A nanobody against a DUF721 domain-containing protein from Calditrichota

Target sequence: MMARHRRTEKHIRDVLLGLFKQMGMKERFEENLSIAFWDVTVGKEIARHTEPYKVADGILFVRVDNDVWRTELTYMKNEILHKLNRKIGKKAITEIKFY

Starting nanobody sequence: QVQLVESGGGLVQPGGSLRLSCAASGFTPFVLVQSWVRQAPGEGFEWVSSIIRAGLTYDGDSAKGRFTTSRDDAKNTLYLQMSNLQPEDTGVYYCATLYVDESDDLYVSWGQGTQVTVSS

A model of the two together, with the target as the first chain:
Amino acid sequence: MMARHRRTEKHIRDVLLGLFKQMGMKERFEENLSIAFWDVTVGKEIARHTEPYKVADGILFVRVDNDVWRTELTYMKNEILHKLNRKIGKKAITEIKFY
Amino acid sequence: QVQLVESGGGLVQPGGSLRLSCAASGFTPFVLVQSWVRQAPGEGFEWVSSIIRAGLTYDGDSAKGRFTTSRDDAKNTLYLQMSNLQPEDTGVYYCATLYVDESDDLYVSWGQGTQVTVSS
């Protein structure tokens, strides 16, 4: 597996990255980039207790499985928002709502 | 490191169905996108489909209306349900995972592939 990855890694990686760029040009995928980047933005512990499930009108909707994390995430909302938009590369999300 | 193993390929007649599986194991990074790609004999790679968190899927032109991508998070397994297969679908199917570590370094892993042959 590792040897195969090394021998073909650049070609397959370039194809996949090119396809992800094409996907990013599709309106539905660009809207959902905040969902794709959620886990890496908040970290594994928070991700385990949350489920980003849709984006509408610049609002990211996130389910949270307990009141303690819901309160903490509301407190961290602006920090998370800025990190998500930085990873997306533009101000795609203007609000996060936790449920 | 993420290790990916595809399975479920085989020989089918035109119009047939197959379900491909891609089992993931090893280190659990921050997954951005999981994808199916394929390569027909003598051709380049073709994007088939992708799935992100919350089960949101994106289909390439060859997959629309015939293939369904899904994921079982409990088993760390990605599926491609293929129906109404035609000879043009013949090729090696790979699953691929785009992920990052905590340093935001980007990685791509893919498996060995599974052969799908559609022939009379």
């Amino acid at each position: 597996m590792m040897a195969r990855h090394r021998r073909t890694e650049k070609h397959i990686r370039d194809v996949l990255l090119g396809l992800f760029k094409q996907m990013g040009m599709k309106e539905r995928f660009e809207e959902n980039l905040s969902i794709a980047f959620w886990d890496v933005t908040v970290g594994k512990e928070i991700a385990r207790h949350t489920e980003p499930y849709k984006v509408a009108d610049g609002i990211l909707f996130v389910r949270v499985d307990n009141d303690v994390w819901r309160t903490e995430l509301t407190y961290m909302k602006n920090e998370i928002l800025h990190k998500l938009n930085r990873k997306i590369g533009k101000k795609a999300i203007t609000e996060i709502k936790f449920y | 490191q993420v290790q990916l193993v595809e399975s479920g390929g085989g020989l089918v007649q035109p119009g047939g169905s197959l379900r491909l599986s891609c089992a993931a194991s090893g280190f659990t990074p921050f997954v951005l996108v999981q994808s199916w790609v394929r390569q027909a004999p003598g051709e380049g790679f073709e994007w088939v489909s992708s799935i992100i968190r919350a089960g949101l899927t994106y289909d390439g032109d060859s997959a629309k209306g015939r293939f369904t991508t899904s994921r079982d998070d409990a088993k760390n397994t990605l599926y491609l349900q293929m129906s109404n297969l035609q000879p043009e679908d013949t090729g090696v199917y790979y699953c691929a995972t785009l992920y990052v570590d905590e340093s935001d370094d980007l990685y791509v892993s893919w498996g060995q592939g599974t052969q799908v042959t559609v022939s009379s």

The site was mostly helical. On the target, I12, L16, F20, M23, F29 and F37 offered hydrophobic surface, while D39 and E51 formed an acidic patch. The nanobody covered this site with all three CDRs and framework residues such as F45, W47 and W110. Numbering runs sequentially along each chain and follows no antibody scheme.

Nothing here was measured: every structure and outcome is a prediction. Each variant was made from, and compared with, the best design so far, called the incumbent.

The variant S50→Y/I52→V was flagged as probably binding far more loosely than the incumbent. In CDR2, S50 had rested against the target's M23, and I52 against its N32, I35 and A36. No reliable complex emerged, so the cause can only be inferred: tyrosine may have been too bulky, and valine too short.

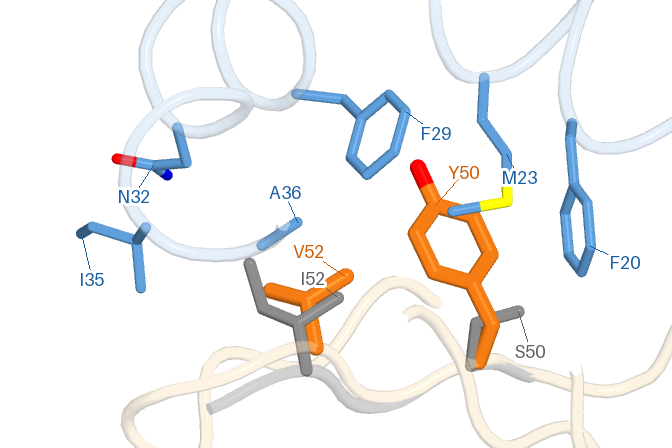
S50→Y/I52→V is laid onto the earlier pose near target M23, N32, I35 and A36, with old side chains gray, new ones orange and target residues blue. Only one of the repeated predictions is pictured each time, with dashes for its possible hydrogen bonds; some don't hold up in repeat predictions, and the text doesn't count them.

Our calculations indicated that A54→G/Y58→L strongly disfavored complex formation. A54 had only grazed the target, whereas Y58 had lain on its M23 and F29 and hydrogen-bonded to its N32. The variant could not be placed with confidence. Losing the aromatic ring is a plausible cause, although glycine may also have loosened CDR2.

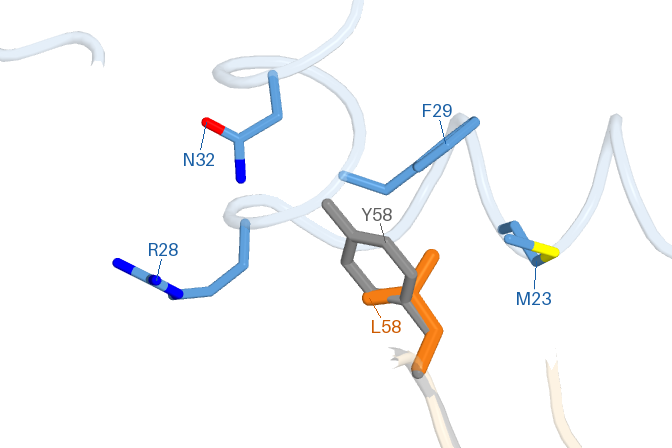
Y58→L is laid onto the earlier pose beside target M23, R28, F29 and N32.

With I52→V/R53→F, predicted affinity fell sharply. R53 of CDR2 had formed salt bridges with the target's D39 and E51 and hydrogen bonds to the backbone of its A47 and T50. Phenylalanine can do neither. No dependable pose was found, though the shortened residue 52 may have contributed.

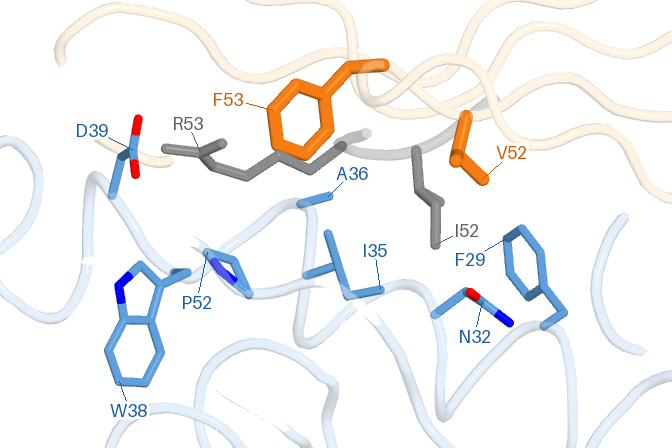
I52→V/R53→F is shown with target N32, I35, A36, D39 and P52.

Binding under I52→L/D101→S was predicted to be severely impaired, and the pose was unresolved. D101 of CDR3 had merely brushed the target's V40, so suspicion falls on I52. Leucine is the same size but branches differently, which suggests that shape mattered against the target's I35 and A36.

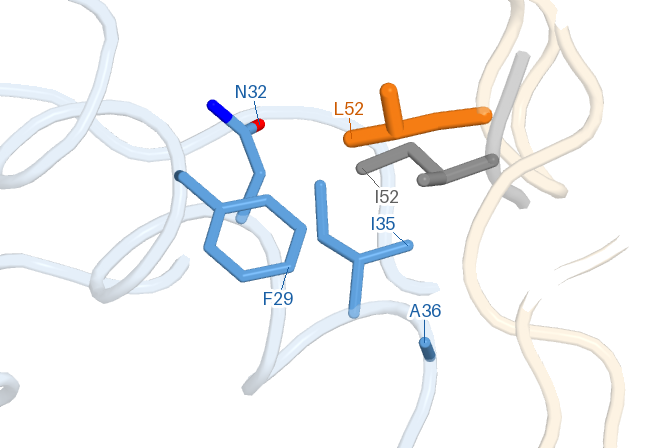
I52→L is shown with target F29, N32, I35 and A36.

Next came L56→I/V108→Y, which left predicted binding about the same. In CDR2, isoleucine kept leucine's contact with the target's N32. In CDR3, V108 had leaned on the target's R13, and tyrosine lay against its L16 instead, apparently an even trade. The incumbent stayed.

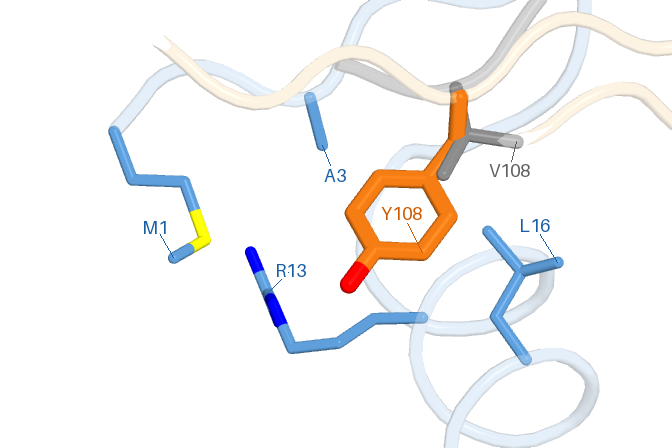
V108→Y is shown with target R13 and L16.

The S50→A/L106→K variant was a far better predicted binder than the incumbent. Alanine kept the contact with the target's M23 while shedding a hydroxyl, which may suit that greasy neighbor. In CDR3, L106 had hardly reached the target's R13, whereas lysine laid its long chain against the target's F37.

Elsewhere, the binder's V33, S35 and V37 gained contacts with the target's F29, F20 and L16, respectively, while its W47 left target L19 and its Y58 left target M23. The hydrophobic faces seem to have settled together better, though neither mutation can be credited alone. Both were carried forward in the new incumbent.

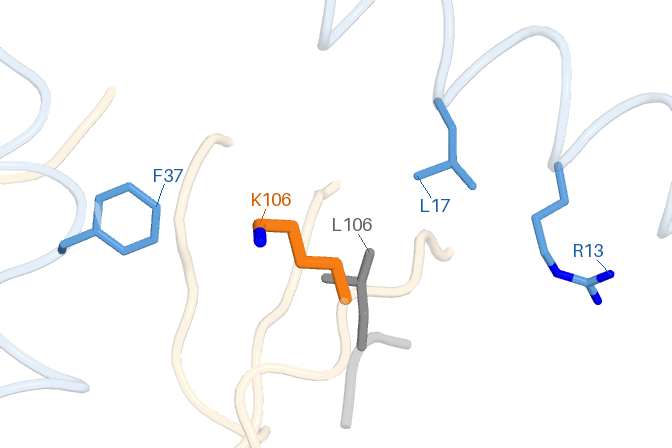
L106→K is shown with target R13, L17 and F37.

R53→D/D59→E was flagged as probably much looser than the incumbent, and it gave no credible pose. Aspartate put a negative charge where arginine had paired with the target's D39 and E51, so repulsion is a likely explanation. D59 had made only glancing contact with the target's R28.

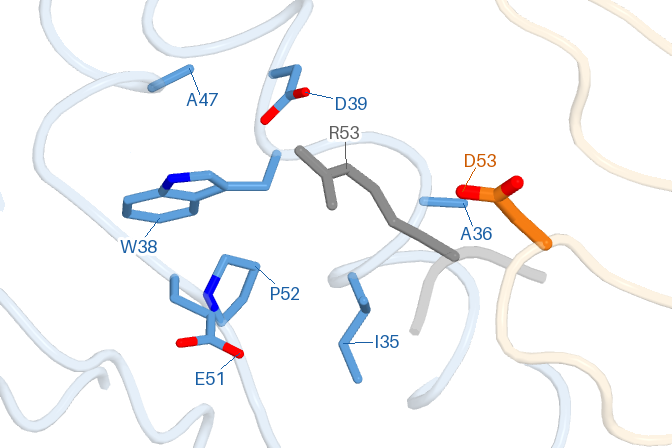
R53→D is shown with target D39, A47, E51 and P52.

Calculations indicated that Y58→F/V100→I favored complex formation. Phenylalanine gave up the hydrogen bond to the target's N32 but packed against that residue, still covering its R28 and F29. The hydroxyl thus seemed dispensable. In CDR3, the larger isoleucine kept valine's contact with target V40 and also reached target F37. The binder's R53 and L56 both gained contact with target I35. This pair of mutations joined the incumbent.

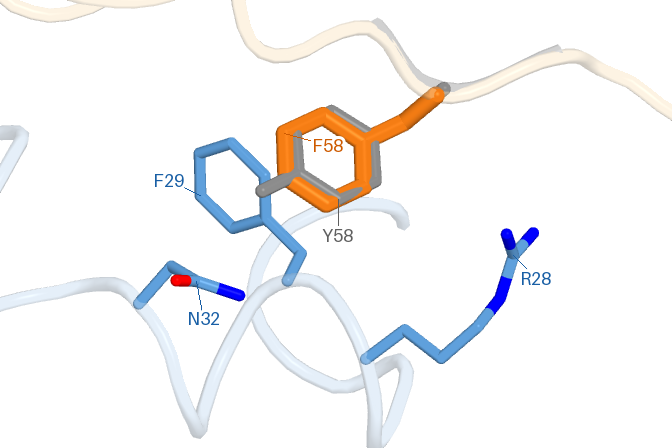
Y58→F is shown with target R28, F29 and N32.

For L56→A/T97→W, predicted affinity worsened greatly. L56 had packed against the target's I35, but alanine only skimmed its N32. Tryptophan in CDR3, like threonine before it, scarcely met the target's F20. The binder's I52 traded target A36 for N32, and its F30 lost target G43. Lost packing, bulk that found no partner, or both may explain the drop.

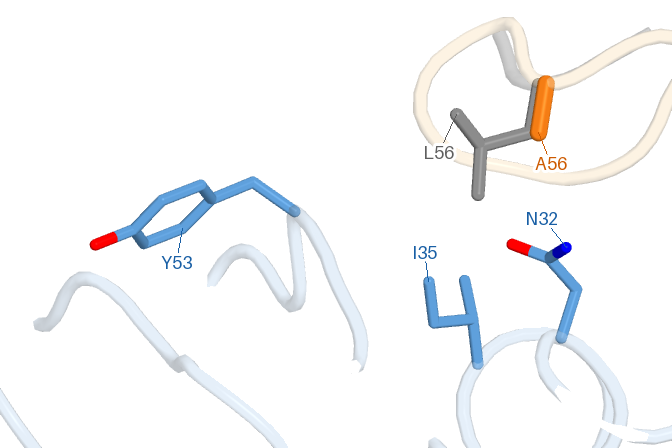
L56→A is shown with target N32, I35 and Y53.

Binding under T28→Q/A96→P was predicted to be preserved. In CDR1, T28 had made a backbone hydrogen bond to the target's K44, which glutamine only grazed. In CDR3, proline, compact and nonpolar like alanine, kept the contacts with target L16 and F20. The binder's V33 lost target M23, with little apparent cost. Neither mutation was kept.

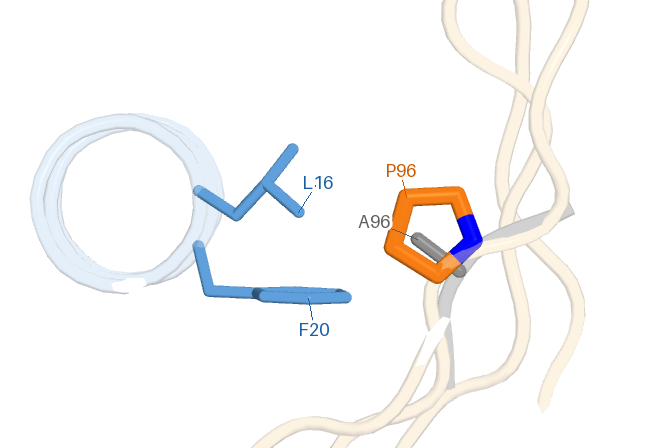
A96→P is shown with target L16 and F20.

Then came L56→Y/A96→W, which hurt predicted binding badly and left no trustworthy pose. L56 had sat against the target's I35, and A96 against its L16 and F20. Tryptophan probably overfilled a space that had accepted alanine and proline, though tyrosine may also have crowded its neighbors.

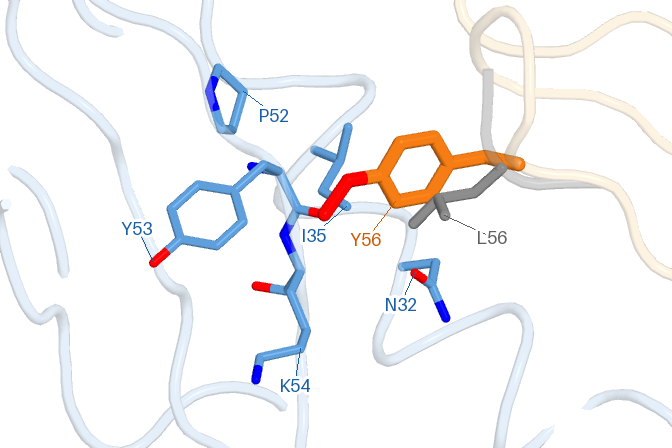
L56→Y is shown with target N32, I35, P52 and Y53.

The V31→L/A54→L variant was a much worse predicted binder than the incumbent. Residue 31 of CDR1 stayed at the fringe of the target's A36. Leucine at 54 added target Y53 to alanine's contact with E51. However, the binder's R53 lost its packing on target I35 and its hydrogen bond to the A47 backbone, and I100 lost target F37. The extra bulk may have nudged the neighboring arginine out of place.

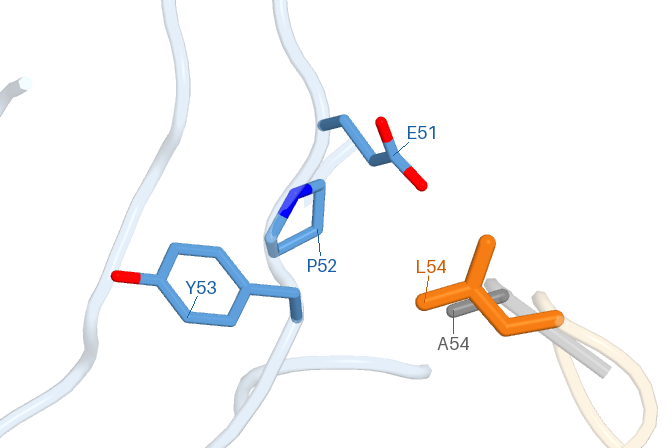
A54→L is shown with target E51, P52 and Y53.

R53→L/L98→W was flagged as probably far looser, with no convincing placement on the target. Leucine could supply none of arginine's salt bridges to the target's D39 and E51, nor its hydrogen bonds. In CDR3, tryptophan may also have been too large where L98 had met the target's F20.

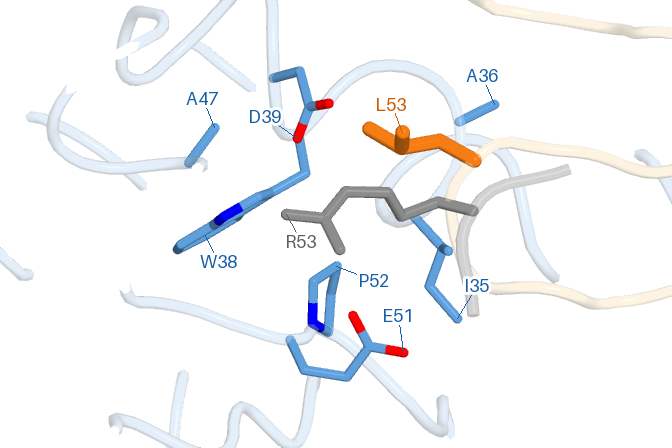
R53→L is laid onto the earlier pose among target D39, A47, E51 and P52.

Our calculations indicated that F58→L/I100→F heavily disfavored the complex. Leucine held on to the target's F29 but lost its R28 and N32. Phenylalanine at 100 still met target F37 and V40, and the binder's L32 and I52 gained target A36 and N32, respectively. Both variants with leucine at 58 had now fared poorly, suggesting a need for the broad ring, although neither isolated that mutation.

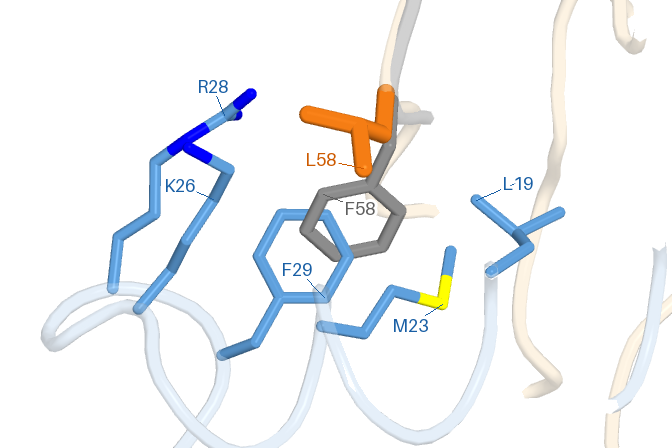
F58→L is shown near target M23, R28 and F29, with the old binder laid onto the new pose.

With V33→L/A96→Q, predicted affinity dropped steeply. In CDR1, leucine kept the target's F20 and F29 but exchanged its M23 for L16. Glutamine made no lasting contact where alanine had met target L16 and F20, probably being too long and polar for that spot. The pose shifted, and the binder's S35, V37 and F45 lost target F20, L16 and V15. New contacts, including a salt bridge from binder D105 to target R7, did not compensate.

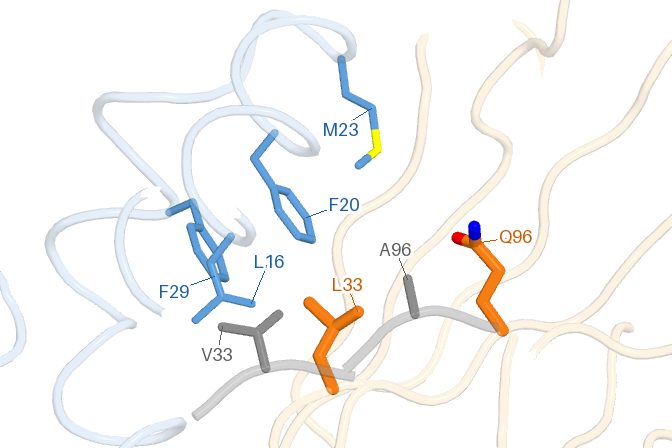
V33→L/A96→Q is shown with target L16, F20, M23 and F29.

Binding under F30→Y/D59→T was expected to be essentially unchanged. In CDR1, tyrosine kept phenylalanine's packing on the target's D39, V40, G43 and K44 and added a hydrogen bond to the K44 backbone. Threonine lost aspartate's faint touch on target R28. The extra bond brought no net gain, perhaps because it only replaced one with water, and the incumbent stayed.

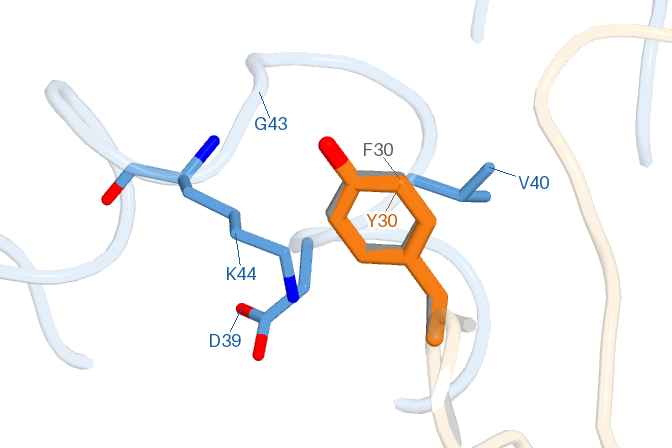
F30→Y is shown with target D39, V40, G43 and K44.

Next was F30→K/I100→V, which greatly weakened predicted binding and yielded no reliable pose. Valine withdrew the extra reach toward the target's F37, but it had been tolerated in earlier incumbents. Lysine is therefore the likelier cause, since it removed the ring lying across target D39, V40 and G43 and brought positive charge near target K44.

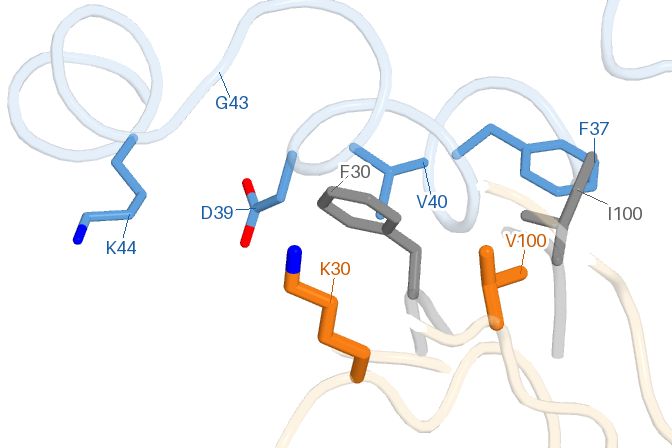
F30→K/I100→V is shown with target F37, D39, V40, G43 and K44.

The L32→F/R53→I variant was a far poorer predicted binder than the incumbent, and its pose was uncertain. L32 of CDR1 had packed against the target's F37, where a ring may not have fitted. Isoleucine, like the other replacements for R53, left the target's D39 and E51 without their positive partner.

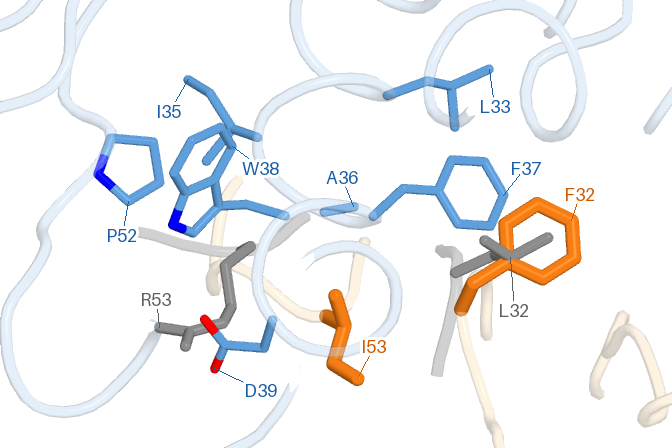
L32→F/R53→I is shown with target I35, A36, F37, D39 and P52.

The best design overall carried S50→A/Y58→F/V100→I/L106→K. It was predicted to bind far better than the start, with a confidently modelled interface, although K106 was no longer among its clear contacts.

Final nanobody sequence: QVQLVESGGGLVQPGGSLRLSCAASGFTPFVLVQSWVRQAPGEGFEWVSAIIRAGLTFDGDSAKGRFTTSRDDAKNTLYLQMSNLQPEDTGVYYCATLYIDESDDKYVSWGQGTQVTVSS

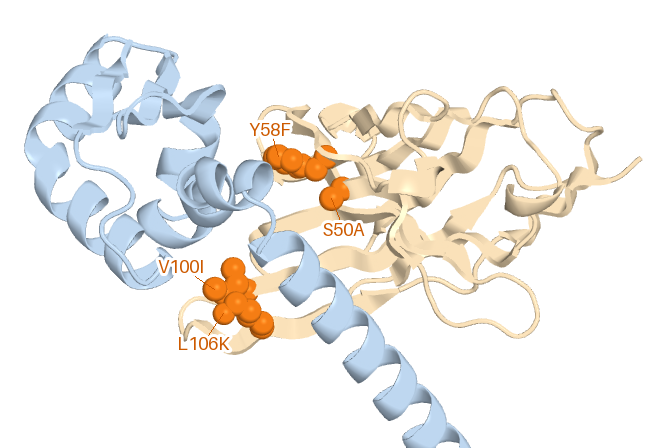
The whole final complex is shown with the target pale blue, the binder pale orange and side chains that differ from the start as orange spheres.

Mutations always came in pairs, so the preferences at single positions are inferences. Most consistently, the predictions favored arginine at binder position 53, facing the target's D39 and E51 and nearby backbone. They favored aromatic rings at 30, against target V40 and K44, and at 58, against target R28, F29 and N32. Medium aliphatic side chains suited the neighboring surface: isoleucine at 52 and leucine or isoleucine at 56 near target I35 and N32, and isoleucine at 100 against target F37 and V40.

Over the target's L16, F20 and M23, the predictions favored compact nonpolar residues, with valine at binder position 33, alanine at 50, alanine or proline at 96 and leucine at 98. They argued against bulk at 50, 54 and 96, a long polar side chain at 96, trading the ring at 30 or 58 for a nonaromatic side chain, and placing an acidic or hydrophobic residue at 53.